Engineer: The target is the death domain-containing protein from Amphimedon queenslandica.

Target sequence: MAAITTKSQKLDIKDLCEILDLLKRHGYSGTSYYDLGLYLGLFPGTLDVIKDNNKGDVSSGLRECLKAWLQQSDDAKSVGLPSYYSLIQALRKMGENAVADGIDRQ

Starting binder: MSEEERRREKRIRKLRRFMKIYVGWIRRGIREIREEGDKMSEEELRFEIGQIKSFTRMYASAAEAVKRELQ

Co-folded model of the target and the binder:
């Protein structure tokens, strides 16, 4: 009951570590973080900078992508305020259904 | 062809690639609302509409950028 209502609750930068832990626990490799960012409302320009600054380090790129999303960069606010619901839906649209299902069951 | 023309063509190819991606994602969002909208919660519907709006803005921005590059 309480877990379902928390998924719509707004997330911010303080939640970054928990989000990363949940993604890792449920098998998200992070290699597709660029597309994840797009589905969360981030612009290609933002994601290109993150990718260039974190070449060869997928974990750092994912962290910076989620950080930008949690800070409501670009269109992230317009797509929907950051929440576990938004993250789960973005993951499903990318075809990461097992990851999304895992986080959704928490 | 000049180096500047080569870089311009590269920018246009990237923009057109993203325009194609955005169209695909917009079409999927519209299909999901059309086929499942009566079963969606208010939150699910808001998220799908929000994504469609965002991808449409991104498409329009990319299209304008292509137009400027071709002038």

Analyst: Every structure and binding outcome we discuss is computed, not measured.

Engineer: The binder's F55, in helix 2, rests against the target's Y39. How should F55N rank against the starting design, our first template?

Analyst: Below it, with no reliable binding pose predicted. A small, polar asparagine probably cannot cover the tyrosine as a phenyl ring does.

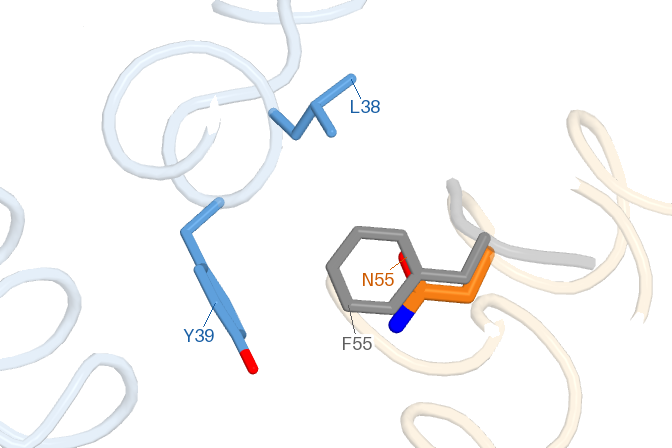
F55N overlaid on the template's pose near target L38 and Y39, with the old side chain gray, the new one orange and target residues blue. Throughout, dashed lines are the polar contacts of just the one model drawn; the discussion ignores those that don't recur across predictions.

Engineer: E32, in helix 1, forms a salt bridge with target K93. Should E32Q bind worse?

Analyst: No, it is predicted to bind about the same, so the template stays. Glutamine hydrogen-bonds to K93, suggesting that a neutral polar partner suffices here.

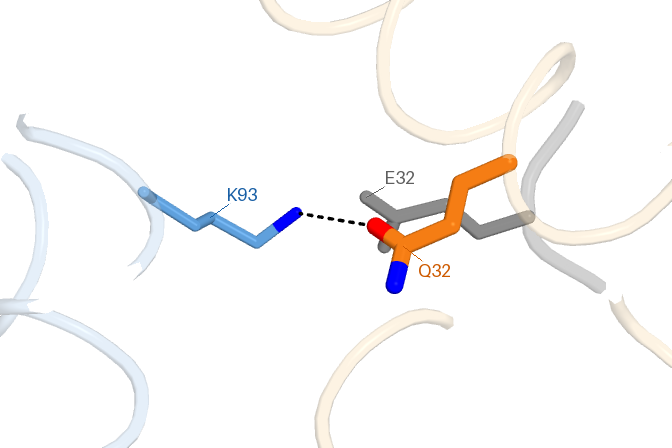
E32Q beside target K93.

Engineer: In helix 2, E43 hydrogen-bonds to target S8 and touches Y85, Q51 meets Y39's backbone and K93, and R57 pairs with D75. Would E43L+Q51M+R57E strengthen binding?

Analyst: No, binding is predicted to weaken, and the pose becomes uncertain. R57E would put an acid beside the target's D75, a plausible cause, though the changes cannot be separated.

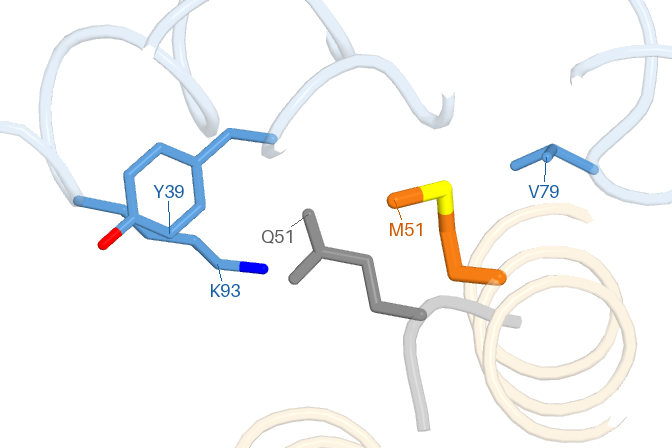
Q51M with target Y39, V79 and K93.

Engineer: On the same helix, E44 touches target Y85, F47 nestles among V79, Y85, S86 and Q89, and G50 grazes S78 and V79. What does E44L+F47V+G50L do to the interaction?

Analyst: It is predicted to diminish it, leaving no dependable pose. Valine may underfill the space F47 occupies, or leucine may crowd the spot glycine leaves open.

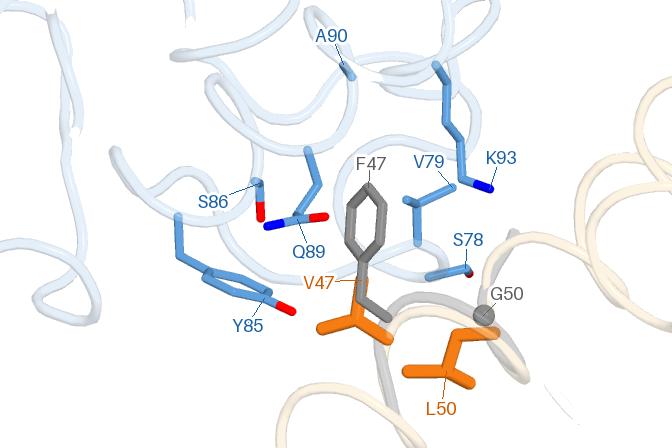
F47V and G50L overlaid on the template's pose, near target S78, V79, Y85, S86 and Q89.

Engineer: F18, in helix 1, lies against target Y34 and P44. Where does F18Y+E43A+F55M rank, given that it also alters the contacts with S8, Y85 and Y39?

Analyst: Below the template, without a convincing predicted pose. Alanine cannot keep E43's hydrogen bond, methionine lacks F55's flat ring, and tyrosine adds a polar group. Any of these could contribute.

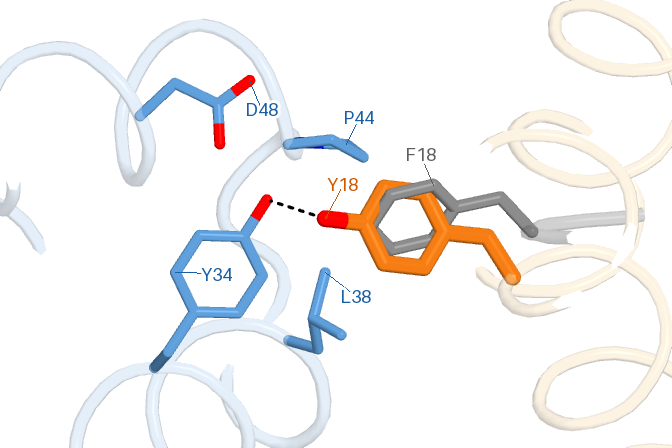
F18Y with target Y34, L38, P44 and D48.

Engineer: K14, in helix 1, forms a salt bridge with target D48. Should K14A+F18Y+F55K, which also changes the rings facing Y34, P44 and Y39, bind worse?

Analyst: Yes, it is predicted to, and its placement is unclear. It removes a charge pair and makes two hydrophobic positions more polar, so no single cause stands out.

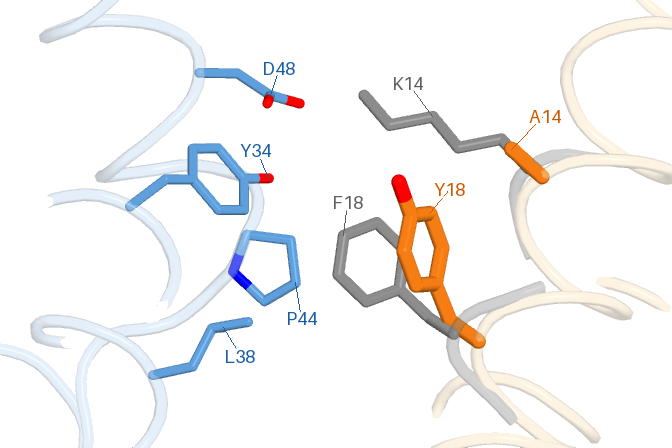
F18Y and K14A overlaid on the template's pose, near target Y34, L38, P44 and D48.

Engineer: Would F47E alone, replacing the ring among target V79, Y85, S86 and Q89, make binding stronger?

Analyst: No, the prediction is weaker binding with no settled pose. Glutamate probably gives up the ring's packing while paying to bury a charge.

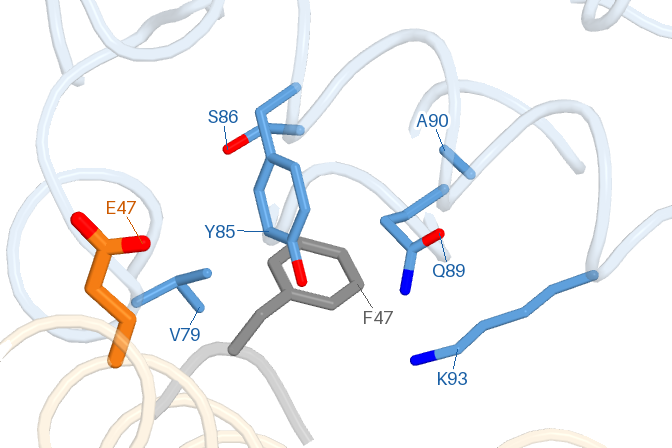
F47E with target V79, Y85, S86, Q89, A90 and K93.

Engineer: M58, in helix 2, lies on the target's loop residues G41 and F43. How does M58Y alter the interaction?

Analyst: The computed interaction is diminished, and no trustworthy pose emerges. Flexible methionine may adapt to this loop where a bulky, rigid ring cannot.

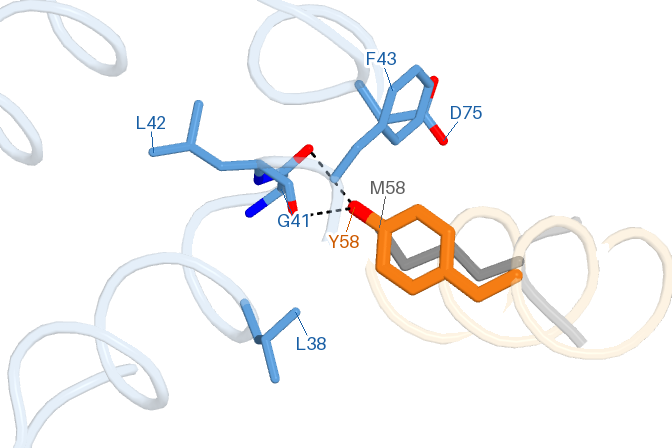
M58Y with target L38, G41, L42, F43 and D75.

Engineer: E48, in helix 2, also forms a salt bridge with target K93. How should E48D rank?

Analyst: Below the template, again lacking a firm predicted pose. The charge is unchanged, but aspartate is shorter and less suited to helices, so reach or helix stability may matter.

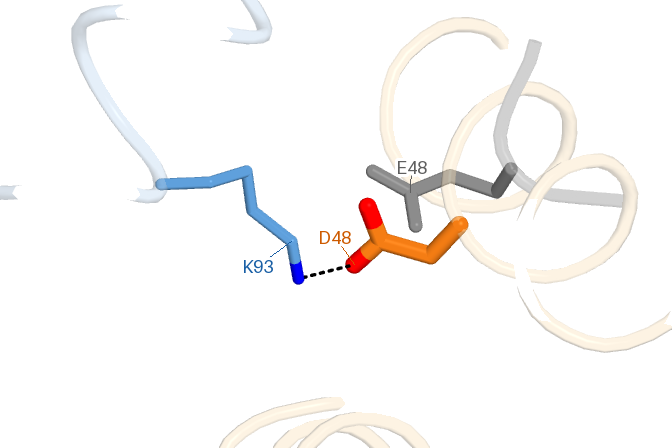
E48D beside target K93.

Engineer: F18 touches target Y34 and P44, F47 sits by V79 and Y85, and R57 pairs with D75. Should F18Q+F47L+R57Q bind worse?

Analyst: Yes, it is expected to, and it finds no clear pose. Two aromatic rings and a salt bridge go together, so their separate costs are unknown.

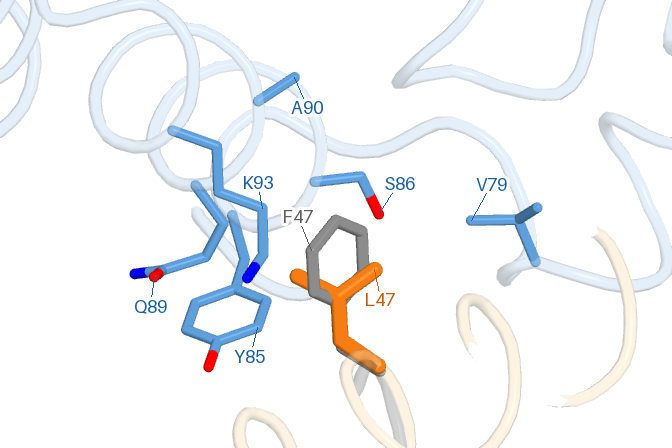
F47L overlaid on the template's pose, near target V79, Y85, S86 and Q89.

Engineer: Y22, in helix 1, only brushes target L38 and P44. If the binder carried Y22F, would binding get stronger?

Analyst: Yes, much stronger in the prediction, and this candidate becomes the template. F22 settles against both L38 and P44. The only difference is a hydroxyl, which probably kept the ring from seating on this nonpolar patch.

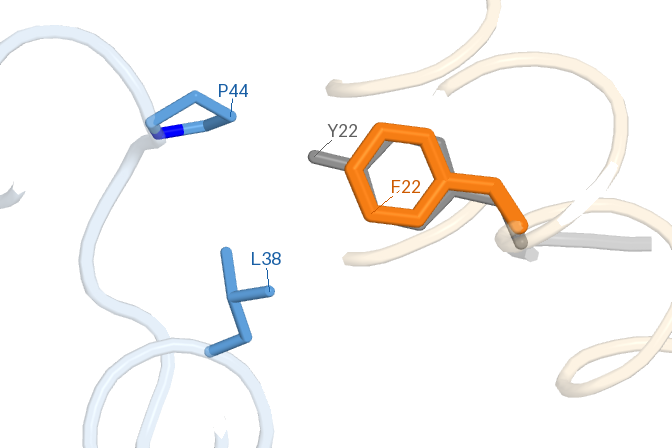
Y22F with target L38 and P44.

Engineer: S54, in helix 2, hydrogen-bonds to target D75. What does E43D+F47L+S54P do, with its other changes facing S8 and the surface around Y85?

Analyst: It greatly diminishes predicted binding, and the pose is unresolved. Proline cannot donate that hydrogen bond and may kink the helix, while the other two side chains shrink. All could play a part.

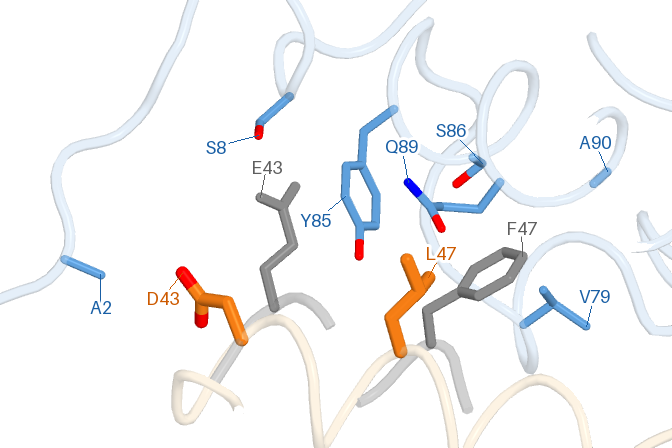
F47L and E43D overlaid on the template's pose, near target S8, V79, Y85, S86 and Q89.

Engineer: How should F47Y rank, adding a hydroxyl to the ring among target V79, Y85, S86 and Q89?

Analyst: Far below the template in the prediction. Tyrosine keeps those contacts and even hydrogen-bonds to the backbone of target A90, so the contacts do not explain the drop. Perhaps burying the hydroxyl costs more than that bond returns.

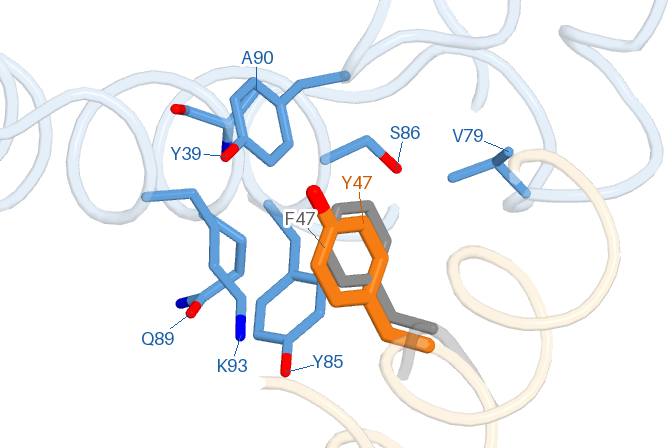
F47Y with target Y39, V79, Y85, S86, Q89, A90 and K93.

Engineer: Should E48R, replacing an acid that pairs with target K93, bind worse?

Analyst: Yes, far worse by prediction. Arginine sits close to the lysine, likely turning attraction into repulsion. A new hydrogen bond from binder E44's backbone to target Y85 does not compensate.

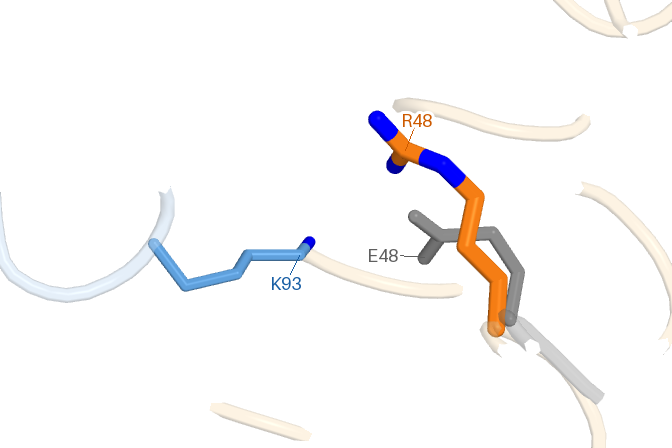
E48R beside target K93.

Engineer: E9, in helix 1, has no lasting target contact, and F18 faces Y34 and P44. In this template, Q51 hydrogen-bonds to the backbone of target Y39 and touches V79. Would E9Q+F18Y+Q51L strengthen binding?

Analyst: No, predicted binding weakens greatly. Q9 stays clear of the target, Y18 keeps Y34 but loses P44, and L51 lies against Y39, V79 and K93. The binder's W25 loses its hydrogen bond to Y39, although E44's backbone gains one to Y85 and R28 is no longer near K93's like charge. The losses at P44 and Y39 may matter, but no change is isolated.

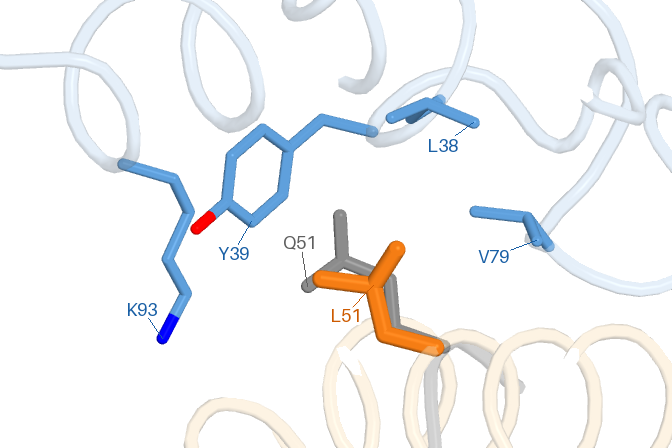
Q51L with target L38, Y39, V79 and K93.

Engineer: W25, in helix 1, lies on target L38 and Y39 and hydrogen-bonds to Y39. E44 touches Y85, and Q51 meets Y39's backbone and V79. How does W25R+E44R+Q51L alter the interaction?

Analyst: The predicted interaction is enhanced, making this the new template. R25 still touches and hydrogen-bonds to Y39, and adds a salt bridge with target D35. R44's backbone bonds to Y85, and L51 again meets Y39, V79 and K93. Nearby, F47 trades Y85 for K93, and F55 gains L38 as F22 loses it.

The new salt bridge is a plausible contributor, but the credit belongs to the set. Q51L also appears in the previous, much weaker candidate, so its own effect is unknown.

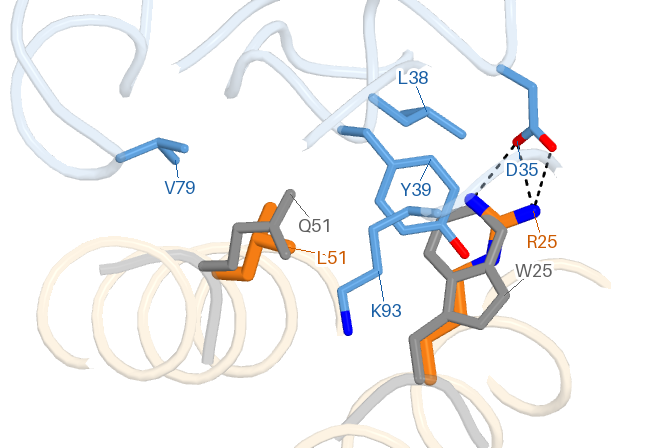
W25R and Q51L with target D35, L38, Y39, V79 and K93.

Engineer: Which design is best overall?

Analyst: The one carrying Y22F+W25R+E44R+Q51L. It is predicted to bind far better than the start, with a confidently modelled interface.

Final binder: MSEEERRREKRIRKLRRFMKIFVGRIRRGIREIREEGDKMSEERLRFEIGLIKSFTRMYASAAEAVKRELQ

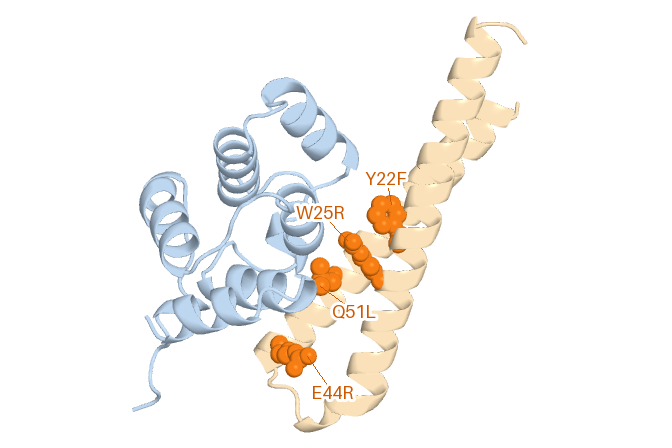
The final complex, with the target pale blue, the binder pale orange and side chains that differ from the start as orange spheres.

Engineer: What does this target want from a binder?

Analyst: The predictions favor a hydrophobic center spread over two helices. That means phenylalanine at binder position 22 against target P44, at 47 beside V79, S86 and Q89, and at 55 over L38 and Y39, with flexible methionine at 58 by F43. F18 on target Y34 and L51 between Y39 and V79 complete it, though neither is tested alone.

Around that center, they favor complementary polar groups. Binder K14, R25 and R57 face target D48, D35 and D75, while S54 and E43 hydrogen-bond to D75 and S8, all supported only by combined changes. Target K93 prefers glutamate at 48 but accepts glutamine at 32.

The predictions argue against tyrosine at 22, 47 or 58, an acid at 47, asparagine at 55, and a shorter or positive side chain at 48. Proline within helix 2 also looks risky.